# Side-chain replacements in a minibinder against the Der KH-like domain

The site posed a mixed chemical problem. A helix presented small hydroxyl-bearing side chains beside arginines, while the neighbouring strands offered lysines, histidines and a tyrosine. A binder had to accommodate charge, hydrogen-bonding groups and aromatic rings on one face.

The target was the KH-like domain of the GTPase Der from Actinobacillus pleuropneumoniae serotype 3: QKTSTSMLTRILRMAADEHQPPLVNGRRVKLKYAHPGGYNPPIIVIHGNQVEKLADSYKRYLSNYFRKSLKIIGSPIRIQFQEGN

The starting design was a 93-residue minibinder that met it through helices 3 and 4: SEEIKKKFIRIMKKLLKKMRKLLKKYGYSDDVADAFEKVFEEGVKENTVFDAATMVKIFRKMMKVGKKKYGLDEDVSDKMIDLYLKAEDEFLQ

Predicted structure:
């Protein structure tokens, strides 16, 4: 299945719309966009503000959302978070 | 192929025009848009594969320059991301 920044960012936006990230220290976590990062396993890089402080439960929510949306079977995906652009 | 490279360049130039209009709307000087165009031109020279991975790599370099050198506002950067996503969709059609 083909992955692209626009596809992954659309999935990211749908995930955040369905279940918004919790506040971290009273401040909003901003999810900006996602792009492919590498292979074997597939890596999705999510850029945003305060993303390194996301709760583990929300990171797991995102991972499950991407696995479901991309129909990945039999392998884990890895999500990496990067601050900023 | 040469056709893919031509499509890549056409779409990226279209994106650059839209980004220039957006930058003008929010009061940025032409220097920012000119810097984006320079990043694009260098990206075309430096790459031999013209796919979506190259497109986002060049776009990310533009956003880094905009933020670090010109103080590009977050709201404007968000709008740039939206413009990019549409350009990428068009390229992959």
């Amino acid at each position: 299945q083909k992955t692209s920044t626009s596809m992954l960012t659309r999935i990211l936006r749908m995930a955040a719309d369905e279940h918004q990230p919790p506040l971290v220290n009273g401040r909003r976590v901003k999810l900006k966009y996602a792009h492919p990062g590498g292979y074997n396993p597939p890596i999705i890089v999510i850029h945003g503000n305060q993303v390194e402080k996301l709760a583990d439960s929300y990171k797991r929510y995102l991972s499950n959302y991407f696995r479901k949306s991309l129909k990945i079977i039999g392998s884990p995906i890895r999500i990496q978070f990067q601050e900023g652009n | 192929s040469e056709e893919i490279k031509k499509k890549f360049i056409r779409i990226m130039k279209k994106l650059l025009k839209k980004m220039r209009k957006l930058l003008k709307k929010y009061g940025y000087s032409d220097d920012v848009a000119d810097a984006f165009e320079k990043v694009f031109e260098e990206g075309v020279k430096e790459n031999t594969v013209f796919d979506a991975a190259t497109m986002v790599k060049i776009f990310r370099k533009m956003m880094k320059v905009g933020k670090k050198k010109y103080g590009l506002d977050e709201d404007v950067s968000d709008k740039m991301i939206d413009l990019y996503l549409k350009a990428e969709d068009e390229f992959l059609q």

All structures, and every verdict on whether binding rose, fell or held, were computed rather than measured. Each step modified the incumbent, the best design so far.

## Step 1: D82E

Binder Asp82, on helix 4, formed a salt bridge with target Arg13. The D82E variant was predicted to associate about as readily as the incumbent and was not kept. Glu82 retained the bridge, suggesting that this pairing tolerated an extra methylene.

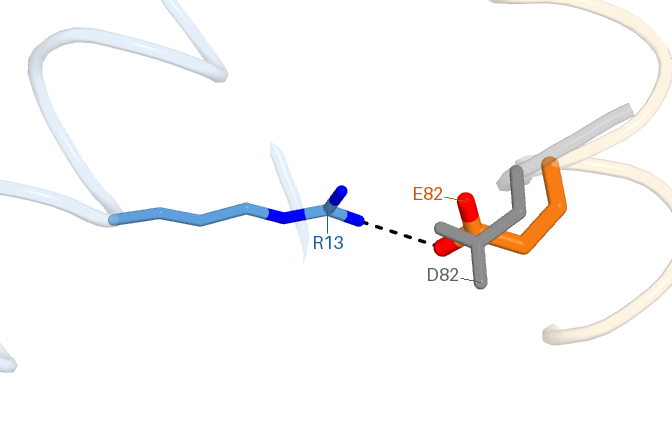
D82E beside target Arg13, with the old side chain gray, the new one orange and target residues blue. Throughout, dashed lines are the polar contacts of just the one model drawn; the text counts only contacts that most of the models share.

## Step 2: D82E and Y84F

The same replacement was paired with Y84F on helix 4, where Tyr84 rested against target Thr5. Against the incumbent, the pair likely tied on predicted binding and was set aside. Glu82 still bridged to target Arg13 and Phe84 still met Thr5, so the tyrosine hydroxyl appeared dispensable.

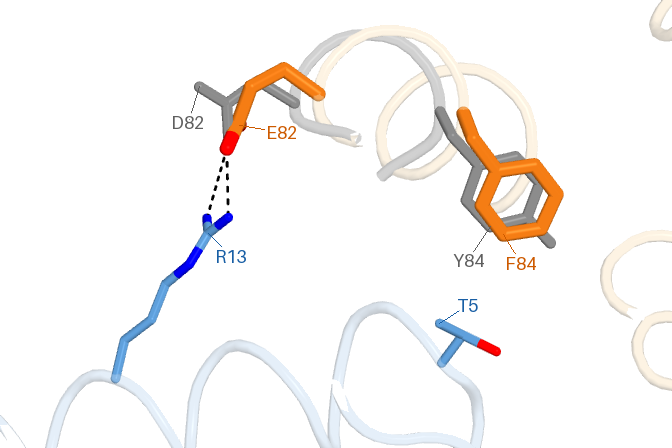
D82E and Y84F with target Thr5 and Arg13.

## Step 3: S77Y and L85S

On helix 4, Ser77 only grazed target Asn85, whereas Leu85 nestled against target Thr5, Ser6 and Thr9. Next to the incumbent, the variant was predicted to bind far worse and was dropped. The complex could not be modelled reliably. Serine probably removed an important nonpolar contact, although the bulky tyrosine could also have contributed.

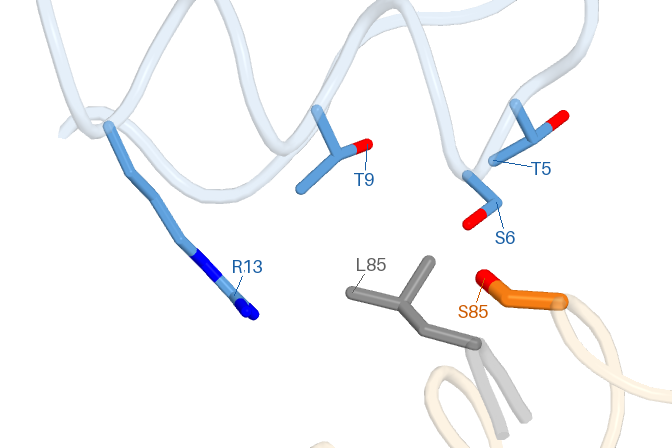
L85S with target Thr5, Ser6, Thr9 and Arg13.

## Step 4: L85K and E88D

Binder Leu85 lay against the target helix, and Glu88, a turn along helix 4, hydrogen-bonded to the backbone of target Thr5 and Ser6 and to the Ser6 hydroxyl. Replacing both gave a far looser predicted binder, which was discarded. No dependable binding geometry emerged. Lysine plausibly put positive charge near the target's arginines, and aspartate may have fallen short of the backbone, but these effects were not separated.

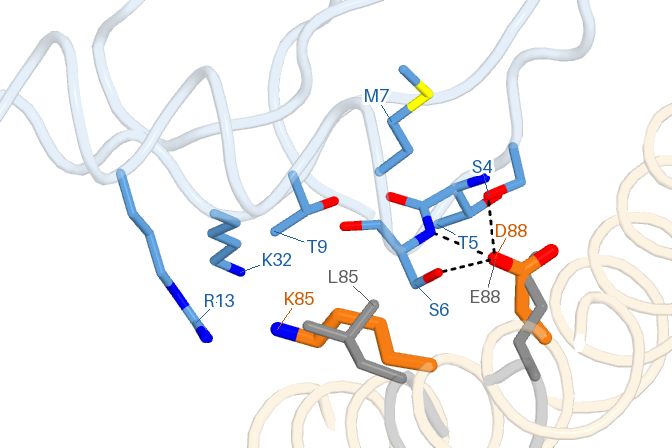
L85K and E88D with target residues including Thr5, Ser6, Thr9 and Arg13.

## Step 5: R60L

Arg60, on binder helix 3, leaned on target Tyr33. The R60L variant was predicted to associate less readily, and the incumbent stayed. Leu60 touched both Tyr33 and His35 of the target, so packing did not explain the loss. Arginine's reach and hydrogen-bonding capacity may have mattered.

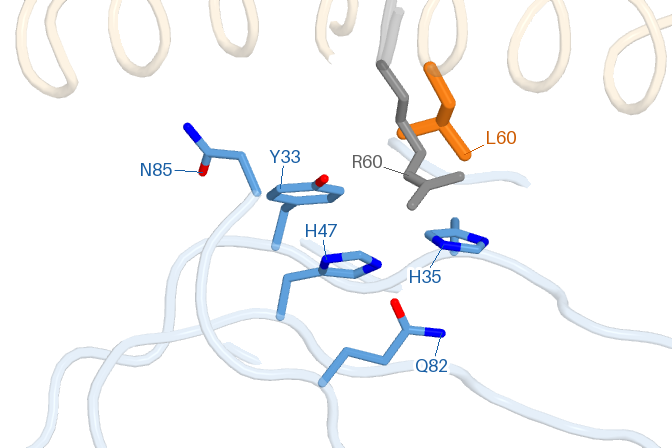
R60L with target Tyr33, His35, His47, Gln82 and Asn85.

## Step 6: D89E

Asp89, on helix 4, hydrogen-bonded to target Ser6 and paired with target Arg10. In predicted binding, D89E roughly tied with the incumbent and was not adopted. Glu89 preserved the salt bridge and packed against Ser6 in place of the hydrogen bond, apparently an even exchange.

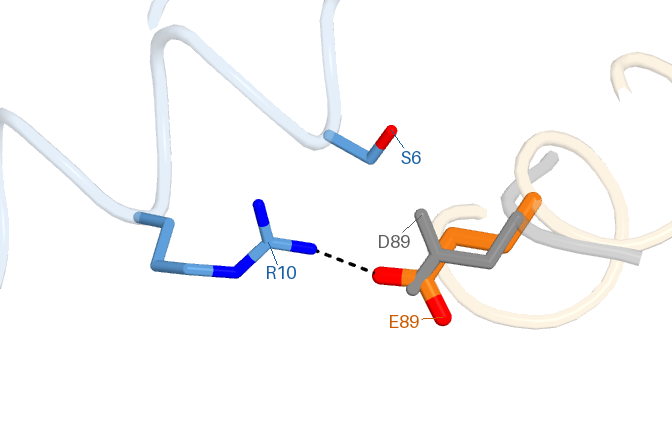
D89E with target Ser6 and Arg10.

## Step 7: M63L and D89E

Met63, on helix 3, contacted target Asn85, while binder Asp89 engaged target Ser6 and Arg10. The double variant was predicted to bind better and became the incumbent. Leu63 reached target Tyr33 as well as Asn85, and Glu89 kept both partners. Since D89E alone had tied, the gain probably came from the fit of the branched leucine, alone or in concert with Glu89.

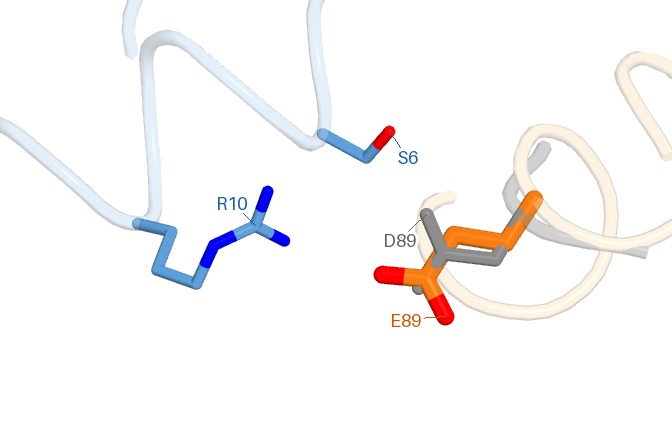
The D89E replacement of this pair, beside target Ser6 and Arg10.

## Step 8: D78Y and E89L

Both helix 4 acids formed salt bridges, Asp78 with target Lys30 and Glu89 with target Arg10. The resulting binder was computed to be far looser than the incumbent and was rejected. Tyr78 lay against target Lys30 and Lys32, while Leu89 scarcely reached target Ser6. Both bridges were gone, and neutral packing seemed a poor substitute on this basic surface, though neither replacement was isolated.

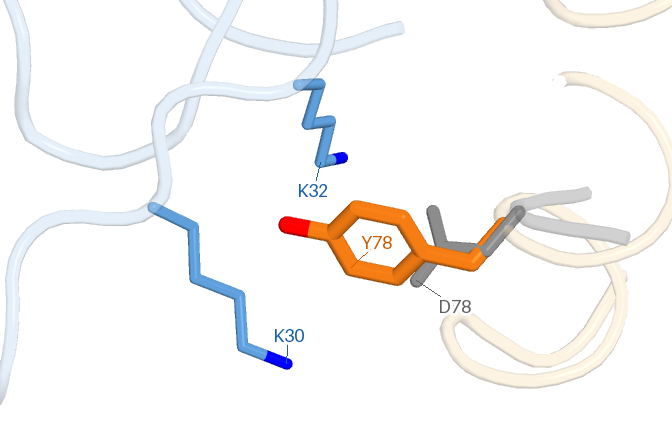
D78Y with target Lys30 and Lys32.

## Step 9: V56H and E74Y

Val56, on helix 3, touched target Thr5. Glu74, on helix 4, bridged to target Lys30 and Lys32 and hydrogen-bonded to Asn49. The variant was expected to associate less readily than the incumbent and was not kept. His56 added contact with target His35, but Tyr74 exchanged its polar partners for target Gly84. Losing the carboxylate was a plausible cause, although the histidine's share remained unknown.

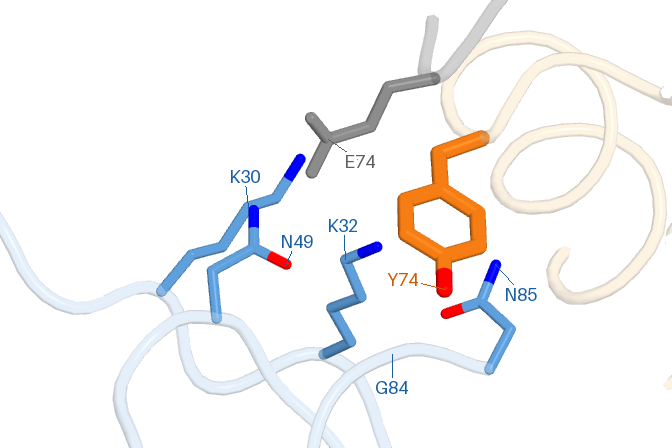
E74Y with target Lys30, Lys32, Asn49, Gly84 and Asn85.

## Step 10: V49E and E74D

Val49, in a binder loop, had no persistent target contact, while binder Glu74 engaged target Lys30, Lys32 and Asn49. The pair won narrowly on predicted binding, and both replacements were carried forward. Asp74 kept the Lys32 bridge and Asn49 hydrogen bond but not the Lys30 bridge, and Glu49 found no stable partner. The contacts did not explain the gain; added negative charge may have helped at a distance.

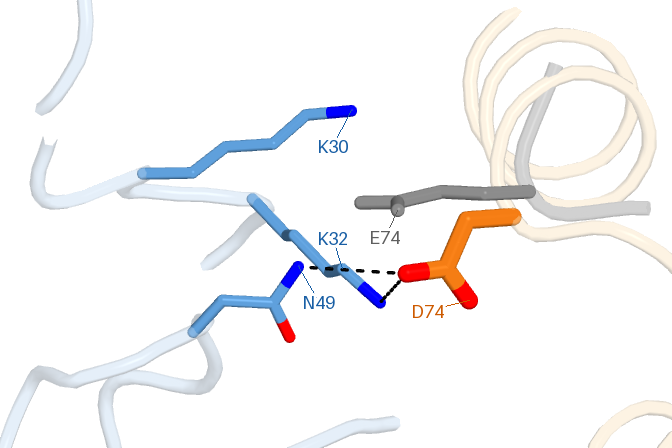
E74D with target Lys30, Lys32 and Asn49.

## Step 11: V56L

Val56, on helix 3, sat against target Thr5. The V56L variant was predicted to bind slightly better and became the incumbent. Leu56 met target His35 instead, and binder Arg60 gained a hydrogen bond to the backbone of target Asn85. The longer aliphatic side chain may have fitted better against the strand.

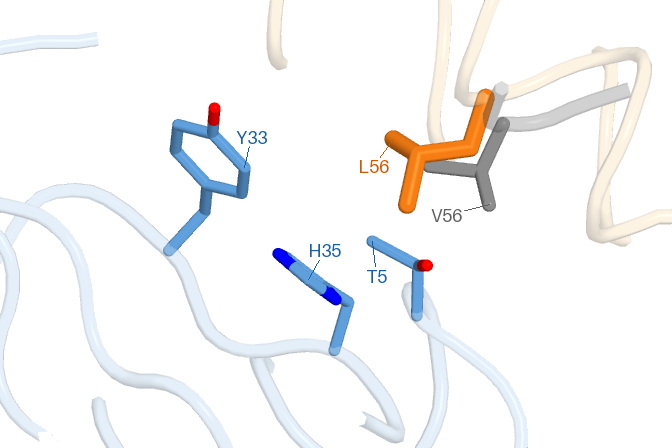
V56L with target Thr5, Tyr33 and His35.

## Step 12: L63M and E89D

These replacements restored two starting residues, where binder Leu63 touched target Asn85 and Glu89 engaged target Ser6 and Arg10. The result was a looser predicted binder, so the incumbent stood. Met63 only brushed Asn85, whereas Asp89 kept the salt bridge and hydrogen-bonded to Ser6. Together with steps 6 and 7, this pointed toward poorer packing by methionine.

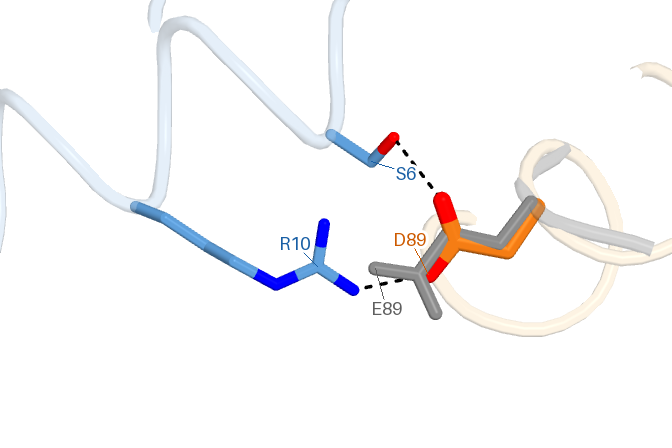
E89D with target Ser6 and Arg10.

## Step 13: D78E

Asp78, on helix 4, paired with target Lys30. The D78E variant was predicted to associate slightly less readily than the incumbent and was not retained. Glu78 made only glancing contact with target Lys30 and Lys32. With charge unchanged, the extra length probably displaced the carboxylate from its bridge.

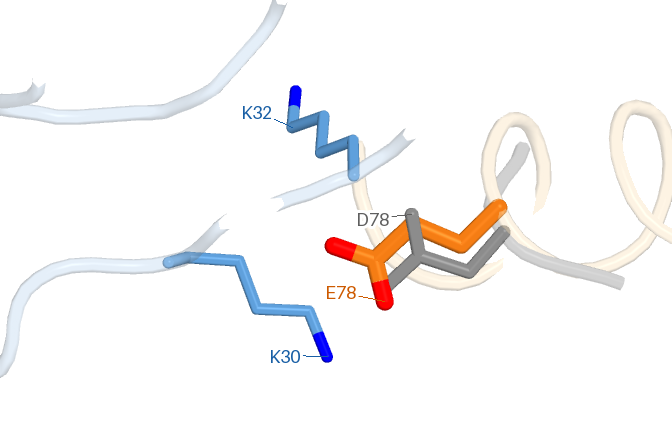
D78E with target Lys30 and Lys32.

## Step 14: S77Y

Ser77, on helix 4, lay at the edge of contact with target Asn85. Against the incumbent, S77Y lost on predicted binding and was dropped. Tyr77 packed against target Lys32 and Asn85 and hydrogen-bonded to the latter. However, Lys32 lost its bridge to binder Asp74 and sat near the like charge of binder Lys67. The ring seemed to disrupt more than it added.

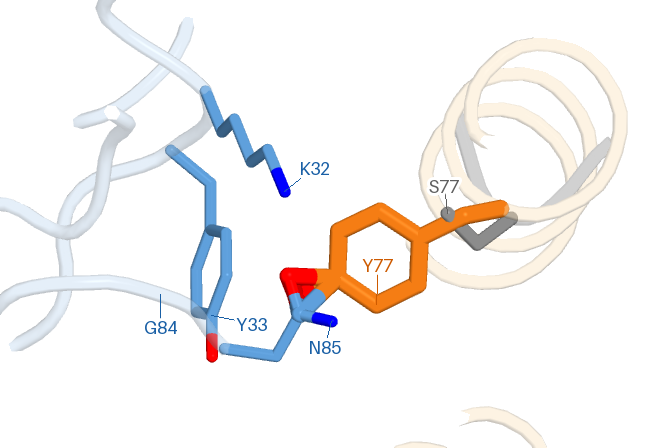
S77Y with target Lys32, Tyr33, Gly84 and Asn85.

## The design with V49E, V56L, M63L, E74D and D89E

The overall best design came from step 11. Its interface was modelled with confidence, and it was predicted to bind far better than the start.

Final sequence: SEEIKKKFIRIMKKLLKKMRKLLKKYGYSDDVADAFEKVFEEGVKENTEFDAATMLKIFRKMLKVGKKKYGLDDDVSDKMIDLYLKAEEEFLQ

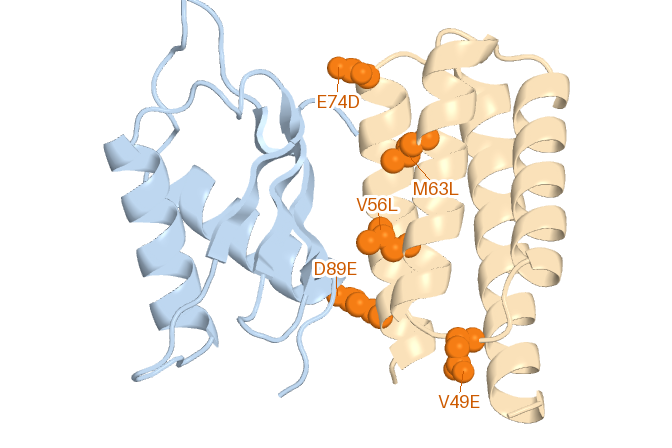
The whole final complex, with the target pale blue, the binder pale orange and side chains that differ from the start as orange spheres.

## What this target wanted from a binder

The predictions favored a row of acids on binder helix 4: Asp74, Asp78, Asp82 and Glu89, facing target Lys32, Lys30, Arg13 and Arg10, respectively. Either acid served at binder positions 82 and 89, while 78 slightly preferred aspartate. Around target Thr5 and Ser6, the favored designs kept an aromatic ring at binder position 84, leucine at 85 and a backbone-bonding glutamate at 88.

Against the target's strands and adjoining loop, the predictions favored binder leucines at 56 and 63 and arginine at 60. Binder Ile81 covered target Tyr33 but was never varied. The models argued against leucine at 60 and tyrosine at 77 and, on the evidence of paired replacements, against making position 85 polar, shortening Glu88 or trading salt-bridging acids for neutral bulk.